Reading a nanobody interface, one substitution at a time

The target was a bacterial GIY-YIG nuclease family protein, possibly a single domain of a longer chain. Every structure and every ranking described here came from computation, not from an experiment, so whether any of these designs truly binds is unknown.

Target sequence: MSWYIYIIRCKDNRLYTGITKDLERRVKEHNSGYGCRFTKYRTPVQLVHSEEVISRPEALKRELEIKSLRRVKKLELIG

The binder was a nanobody, a single antibody domain that reaches its target mainly through three loops, CDR1, CDR2 and CDR3. Residues are numbered sequentially along each chain as shown.

Starting nanobody: QVQLQESGGGLVQPGGSLRLSCAASGTIIRYYSFGWYRQAPGKERELVASINNEGRTSYAESVEGRFTISRDNVKNTLYLQMNSLKPEDTAMYYCRDVLRMSWGQGTQVTVSS

The site posed a mixed chemical problem. Along one strand of the target ran Ser50, Glu51, Glu52 and Val53, offering exposed backbone and two acids. Beside it, a helix carried Glu58, Arg62 and Glu65, so opposite charges lay close together. Greasy patches flanked both: Leu23 and Leu47 on one side, Leu77 and Ile78 on the other. In the starting model, the binder's CDR2 lay over the strand and the charged helix, while its CDR3 covered Tyr4, the strand and the patch around Leu23 and Leu47. A binder here had to satisfy polar groups and cover greasy ones within a few residues of each other.

1. The first variant changed arginine 56 to glutamine. It was superior to the parent by the score and became the new parent. Position 56 is in CDR2, facing the charged helix. The arginine had formed a salt bridge with the target's Glu65 but sat near Arg62, which carries the same charge. Glutamine hydrogen-bonded to both. A neutral, polar side chain probably suited this mixed pair better, because it could serve both without repelling either. In CDR3, two backbone hydrogen bonds to the target's Ser50, from Val98 and Leu99, were no longer seen.

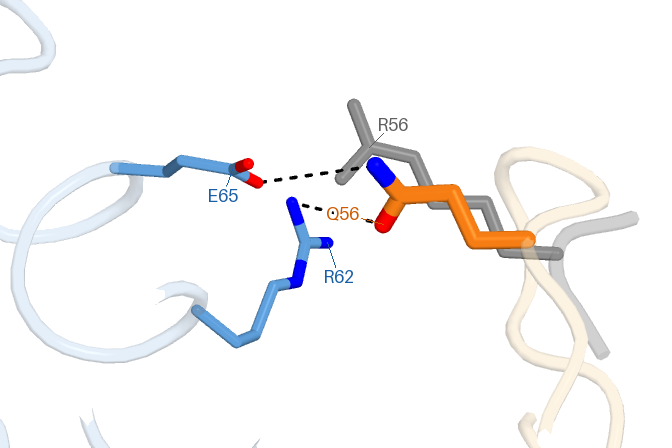
Arginine 56 to glutamine, with the old side chain in gray, the new one in orange, and the target's Arg62 and Glu65 in blue. Only one of the repeated predictions is pictured each time, with dashes for its possible hydrogen bonds; the text counts only contacts that most of the models share.

2. The next variant combined isoleucine 28 to serine, glutamate 54 to valine and methionine 101 to histidine. By the score it was level with the parent, which stayed in place. Residue 28, in CDR1, had no steady contact before or after. In CDR2, Glu54 gave up a salt bridge with the target's Arg62 and packing on Leu77, and valine made only slight contact with either. Residue 101, in CDR3, grazed Leu23 in both forms. Elsewhere, the binder's Tyr31 now rested on Gly79, which may have offset the lost salt bridge.

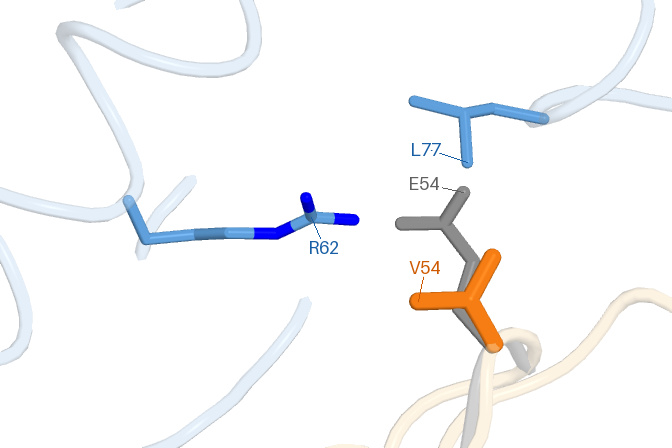
Glutamate 54 to valine, shown with the target's Arg62 and Leu77.

3. Glutamate 54 to tryptophan was then tried alone. The score put it level with the parent, so nothing was carried forward. The parent's Glu54 paired with the target's Arg62 and lay against Leu77. Tryptophan lost the charge pairing but packed on both Leu69 and Leu77. One plausible reading is an even trade, with greasy aromatic contact replacing electrostatic attraction.

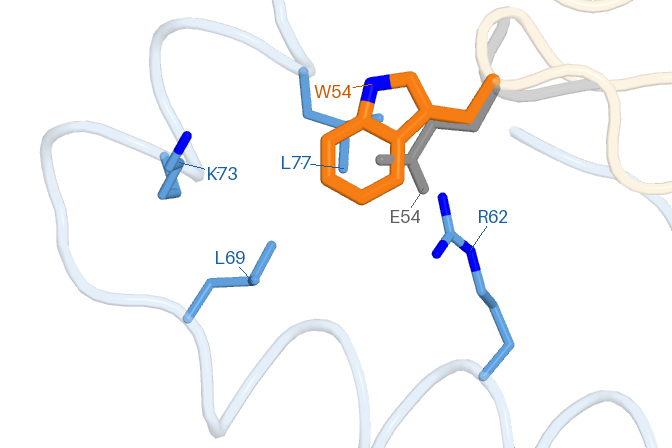
Glutamate 54 to tryptophan, shown with the target's Arg62, Leu69, Lys73 and Leu77.

4. This variant carried three substitutions: asparagine 53 to phenylalanine, glutamate 54 to tyrosine and leucine 99 to tyrosine. It was far inferior by the score, and the parent was kept. In the parent, the Asn53 side chain hydrogen-bonded to the backbone of the target's Leu77, Glu54 paired with Arg62, and Leu99 in CDR3 nestled among Leu47, Val48, His49 and Ser50. The variant could not be placed reliably on the target, so its new contacts cannot be read. Three larger aromatic side chains may have been too much to accommodate, but the blame cannot be divided among them.

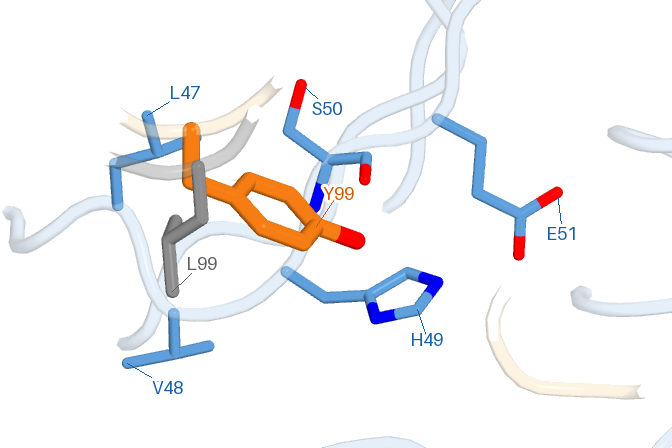
Leucine 99 to tyrosine, with the variant laid onto the parent's pose, near the target's Leu47, Val48, His49, Ser50 and Glu51.

5. Isoleucine 28 to serine, tyrosine 32 to aspartate and glutamate 54 to valine came together in the next variant. It proved superior by the score and replaced the parent. Neither CDR1 position, 28 or 32, steadily touched the target in either form. Valine 54 again gave up the salt bridge with Arg62 for slight contact. The visible gains were at unchanged residues: the binder's Tyr31 now packed on Ile78 and Gly79, and Gln56 packed on Arg62. Those contacts fit the better ranking, but they do not show which substitution brought it about.

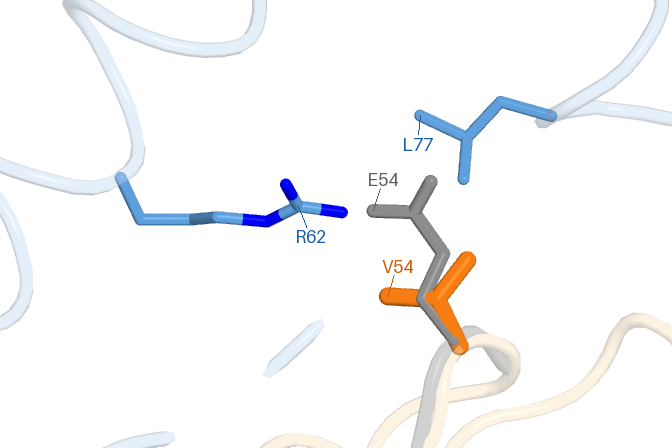
Glutamate 54 to valine in the triple variant, shown with the target's Arg62 and Leu77.

6. Asparagine 52 to arginine was a single change in CDR2. By the score the variant was far inferior, leaving the parent unchanged. Asn52 had hydrogen-bonded to the target's Glu51 and packed against it. Arginine's positive charge should have been attractive to that acid, yet no trustworthy placement emerged. The longer side chain may simply not have fitted where asparagine did.

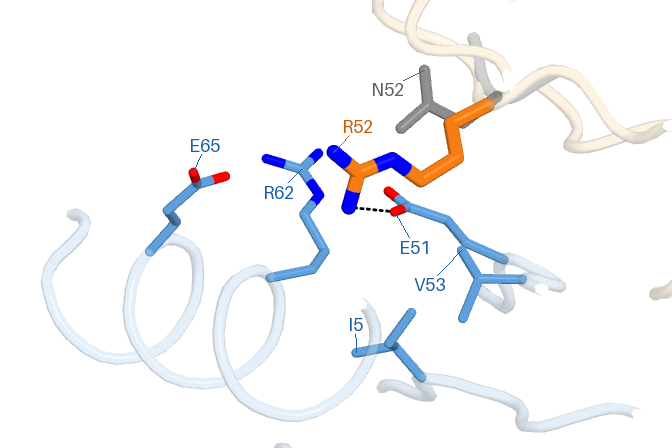
Asparagine 52 to arginine, shown with the target's Ile5, Glu51, Val53, Arg62 and Glu65.

7. Tyrosine 31 to isoleucine tested a CDR1 residue. Inferior by the score, the variant was set aside. The parent's tyrosine packed on the target's Ile78 and Gly79, whereas isoleucine only brushed Leu77 and Ile78. The binder's Asn53 also lost its hydrogen bond to the backbone of Leu77, and Gln56 lost its contacts with Arg62. The smaller, non-aromatic side chain probably covered too little of this edge.

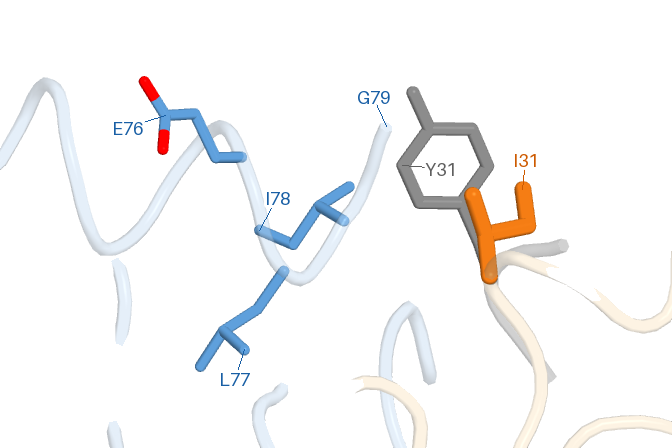
Tyrosine 31 to isoleucine, shown with the target's Glu76, Leu77, Ile78 and Gly79.

8. Next came tyrosine 59 to isoleucine, at the end of CDR2. The score found no real difference, and the parent stayed. Both side chains touched the target's Ile54 only lightly. Gln56 no longer packed on Arg62, but this had little apparent effect. A residue with so little contact probably had little to lose.

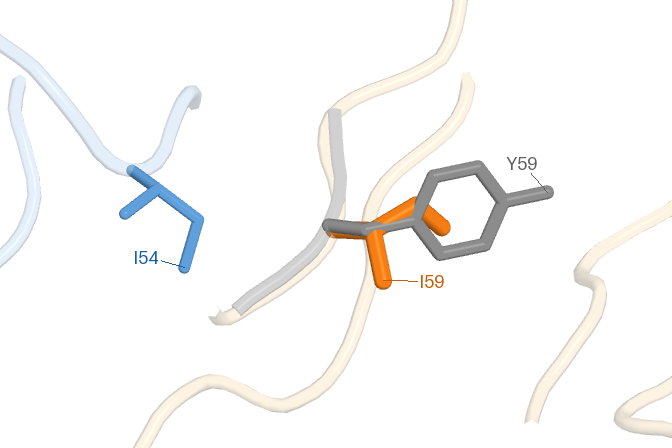
Tyrosine 59 to isoleucine, shown with the target's Ile54.

9. Serine 50 to tyrosine altered the start of CDR2. This variant was far inferior by the score and was not carried forward. The serine side chain had hydrogen-bonded to the backbone of the target's Glu52. With tyrosine there, the model no longer gave a dependable pose. The likeliest reason is size: a bulky ring replaced one of the smallest side chains at a close contact.

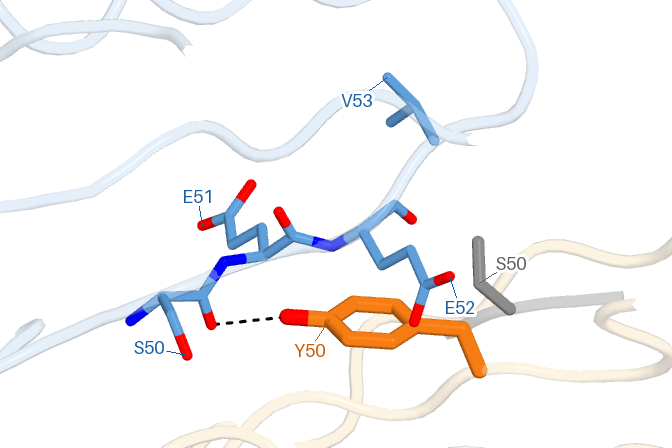
Serine 50 to tyrosine, shown with the target's Ser50, Glu51, Glu52 and Val53.

10. Asparagine 52 to leucine, arginine 96 to phenylalanine and leucine 99 to phenylalanine were made together. The result was far inferior by the score, so the parent held. In the parent, Asn52 hydrogen-bonded to the target's Glu51, Arg96 in CDR3 hydrogen-bonded to Tyr4 and formed a salt bridge with Glu52, and Leu99 packed along Leu47 to Ser50. The variant had no reliable pose. Two polar side chains facing acids had become greasy, a probable cost, though the third change may also have mattered.

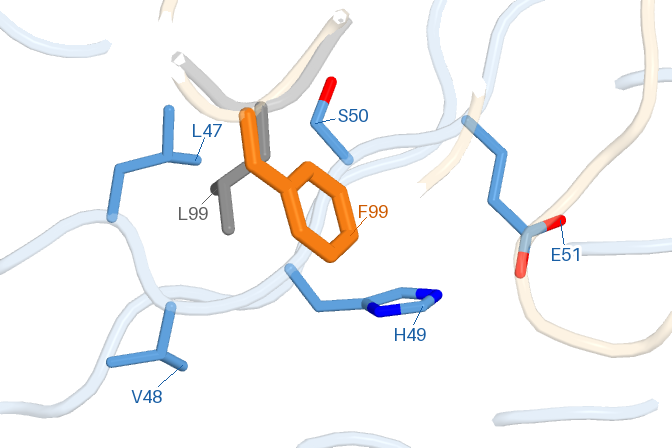
Leucine 99 to phenylalanine, with the variant laid onto the parent's pose, near the target's Leu47, Val48, His49, Ser50 and Glu51.

11. Serine 28 to proline, glutamine 56 to arginine and methionine 101 to phenylalanine formed the next set. Judged by the score, it was far inferior, and the parent remained. Arginine 56 restored the salt bridge with the target's Glu65, but also the crowding of like charge near Arg62. Phenylalanine 101 kept the contacts with Leu23 and Glu24 and added Leu47. Position 28 still touched nothing steadily. Ser33 and Val98 lost packing on Glu51. The returning charge clash may have contributed, but the contacts do not account for so large a drop.

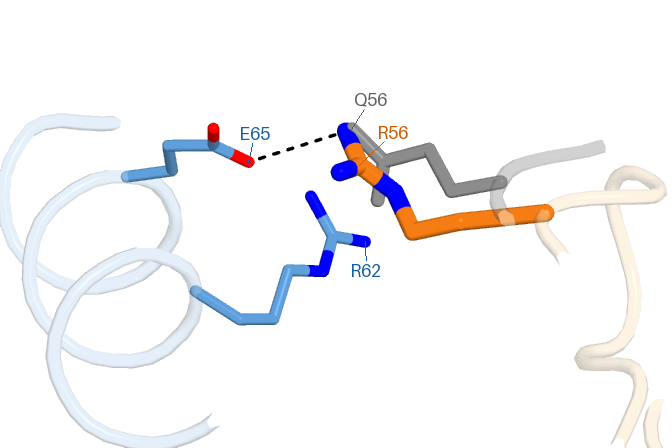
Glutamine 56 to arginine, shown with the target's Arg62 and Glu65.

12. Position 50 was revisited with serine 50 to lysine. Once more the variant was far inferior by the score, and the parent was retained. Lysine's charge might have been expected to suit the nearby acids Glu51 and Glu52, but no confident placement resulted. Since tyrosine had fared the same way, bulk is the likelier common problem.

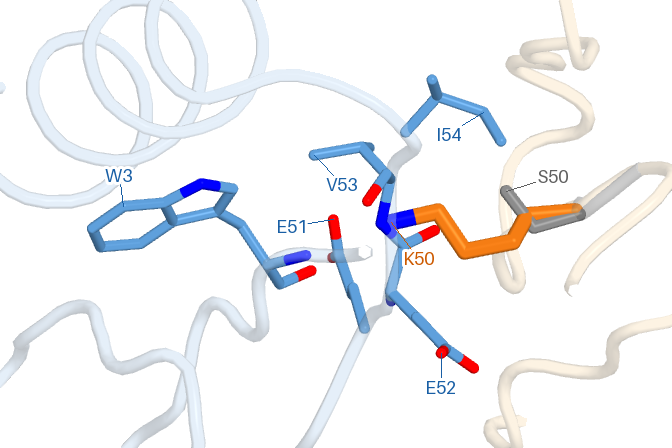
Serine 50 to lysine, with the variant laid onto the parent's pose, near the target's Trp3, Glu51, Glu52, Val53 and Ile54.

13. Threonine 57 to lysine, serine 58 to methionine and methionine 101 to glutamine were combined. The variant was far inferior by the score and went no further. Thr57 had barely met the target's Glu58. Ser58 had done more, packing on Val53 and hydrogen-bonding to Glu58 and to the backbone of Ile54, while Met101 covered Leu23 and Glu24. No usable pose was found. Methionine cannot replace serine's side-chain hydrogen bonds, which may be part of the reason.

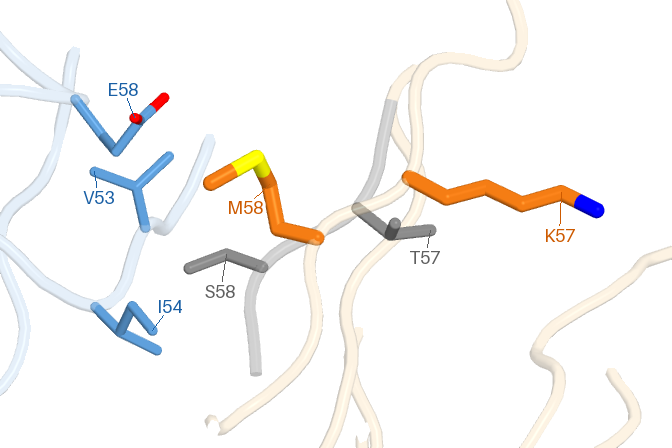
Serine 58 to methionine and threonine 57 to lysine, shown with the target's Val53, Ile54 and Glu58.

14. Serine 28 to leucine, aspartate 32 to histidine and methionine 101 to histidine followed. The score rated the variant inferior, and the parent stood. Positions 28 and 32 remained without steady contact. Histidine 101 lost methionine's packing on the target's Leu23 and Glu24, Tyr31 lost Ile78 and Gly79, and Ser33 lost its hydrogen bond to the backbone of Ser50. A more polar side chain probably suited the greasy Leu23 less well, but the three changes cannot be separated.

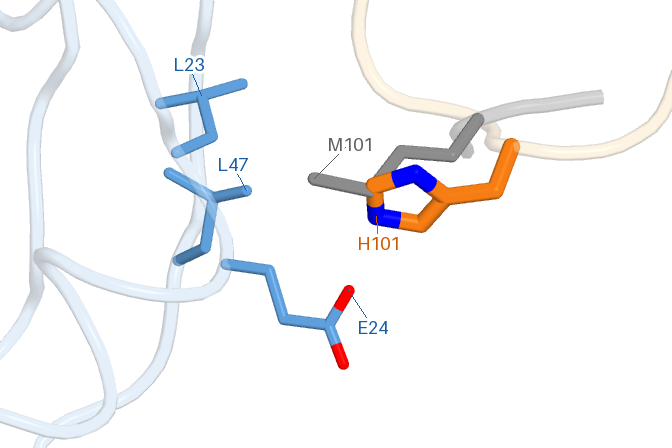
Methionine 101 to histidine, shown with the target's Leu23, Glu24 and Leu47.

15. Another triple variant joined tyrosine 31 to phenylalanine, serine 50 to proline and glutamine 56 to glycine. Far inferior by the score, it left the parent in place. Phenylalanine 31 still packed on the target's Ile78 and Gly79. Proline 50 touched Glu52 and Ile54 but lost serine's hydrogen bond, and glycine 56 lost all steady contact with Arg62 and Glu65. Ser58 also lost its hold on Val53 and Ile54. The loss of polar side chains at 50 and 56 is a reasonable suspect.

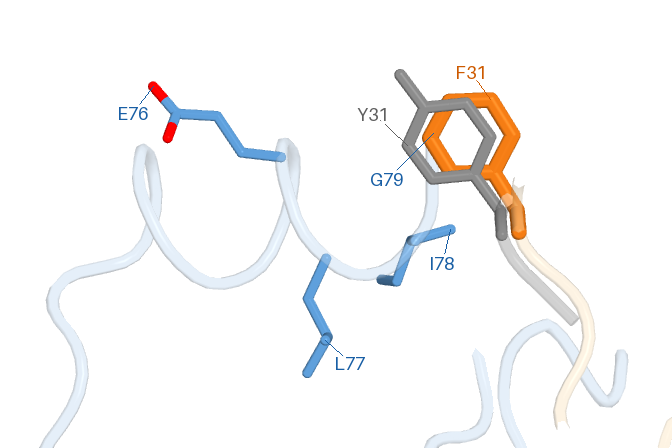
Tyrosine 31 to phenylalanine, shown with the target's Glu76, Leu77, Ile78 and Gly79.

16. Tyrosine 31 to phenylalanine appeared again, now with asparagine 53 to valine and serine 58 to arginine. By the score this was far inferior to the parent, which did not change. Valine could not replace the Asn53 side chain's hydrogen bond to the backbone of the target's Leu77. Arginine 58 brought a charge opposite to that of Glu58, but also much more bulk. With no dependable pose, the share of each remains unknown.

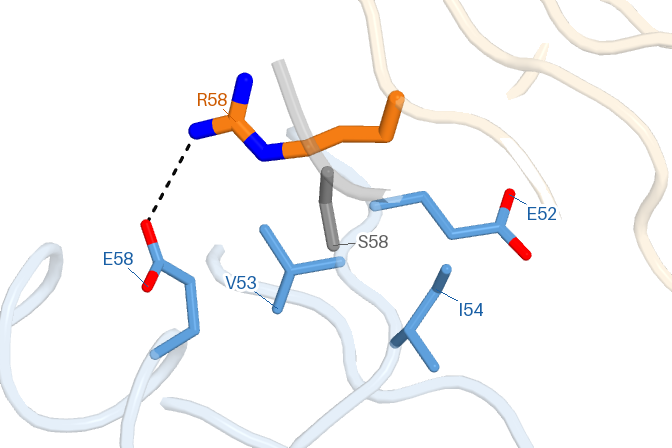
Serine 58 to arginine, shown with the target's Glu52, Val53, Ile54 and Glu58.

17. Serine 33 to asparagine, asparagine 53 to phenylalanine and tyrosine 59 to asparagine were tested as a group. The group was far inferior by the score, so the parent was kept. Asparagine 33 preserved the hydrogen bond to the backbone of the target's Ser50 and the packing on Glu51. Phenylalanine 53 packed on Leu77 but lost the hydrogen bond there, and residue 59 still only grazed Ile54. Tyr31 came away from Ile78 and Gly79. The lost polar contact at 53 may have hurt, but the contacts explain the size of the fall only in part.

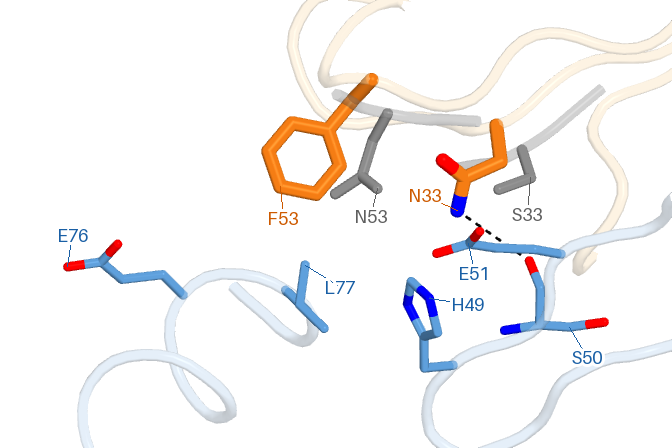
Serine 33 to asparagine and asparagine 53 to phenylalanine, shown with the target's His49, Ser50, Glu51, Glu76 and Leu77.

18. Serine 58 to aspartate isolated a single CDR2 position. The variant was far inferior by the score, and the parent continued. Aspartate still packed on the target's Val53 and hydrogen-bonded to the backbone of Ile54, but the hydrogen bond to Glu58 was gone. Placing a second negative charge near that acid probably caused repulsion.

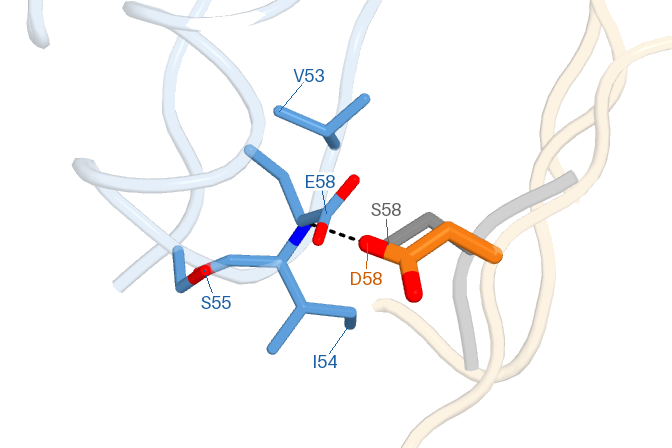
Serine 58 to aspartate, shown with the target's Val53, Ile54, Ser55 and Glu58.

19. Asparagine 52 to leucine was now examined alone. It was far inferior by the score, and the parent was unchanged. Asn52's hydrogen bond to the target's Glu51 had no possible replacement in leucine's greasy side chain, and the pose was again unreliable. The loss of polarity beside an acid is the probable reason.

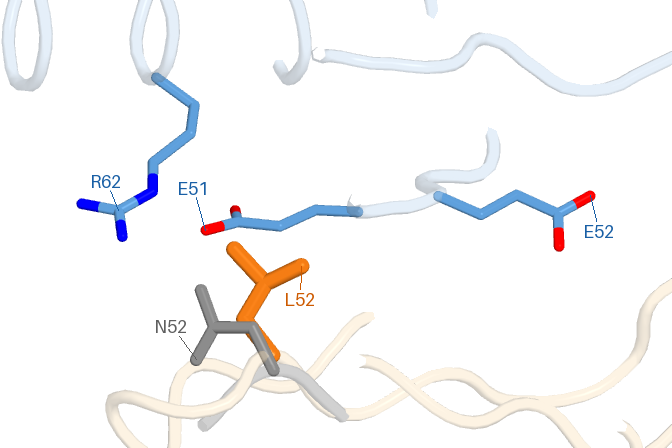
Asparagine 52 to leucine, with the variant laid onto the parent's pose, near the target's Glu51, Glu52 and Arg62.

The overall best was the variant from paragraph 5. It differed from the starting design by serine 28, aspartate 32, valine 54 and glutamine 56, and was far superior to it by the score.

Best design: QVQLQESGGGLVQPGGSLRLSCAASGTSIRYDSFGWYRQAPGKERELVASINNVGQTSYAESVEGRFTISRDNVKNTLYLQMNSLKPEDTAMYYCRDVLRMSWGQGTQVTVSS

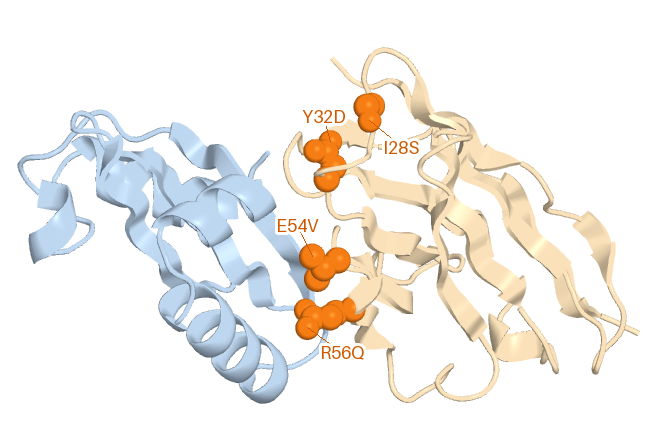
The whole complex, with the target in pale blue, the binder in pale orange, and the side chains that differ from the starting design as orange spheres.

What did this target want from a binder? The predictions favored small, polar side chains in CDR2 against the strand. Serine 50 and asparagine 52 were the clearest cases: tyrosine or lysine at 50, and arginine or leucine at 52, each sank the ranking alone. Serine 58 also looked important. Aspartate there was costly by itself, while methionine and arginine failed only in company.

Facing Arg62 and Glu65, the predictions favored neutral glutamine 56 over arginine. Asparagine 53 was best left alone, though its replacements were never tested singly. Position 54 was more forgiving, since glutamate and tryptophan ranked level and valine appeared in both a level and a superior variant.

At the greasy edges, tyrosine 31 was favored over isoleucine for covering Ile78 and Gly79. Phenylalanine kept that packing, but was tried only in groups that fell. Leucine 99 and methionine 101 filled the other side, and the evidence against replacing them also came from combined changes. Arginine 96 matched Tyr4 and Glu52, but its one replacement was not isolated either. Positions 28 and 32 made no steady contact, so their part in the improvement remains unexplained.

For this site, then, the predictions favored keeping small polar groups against the strand, a neutral polar side chain between the opposite charges, and greasy or aromatic cover at the edges. They advised against bulk at 50, lost polarity at 52 and added negative charge at 58.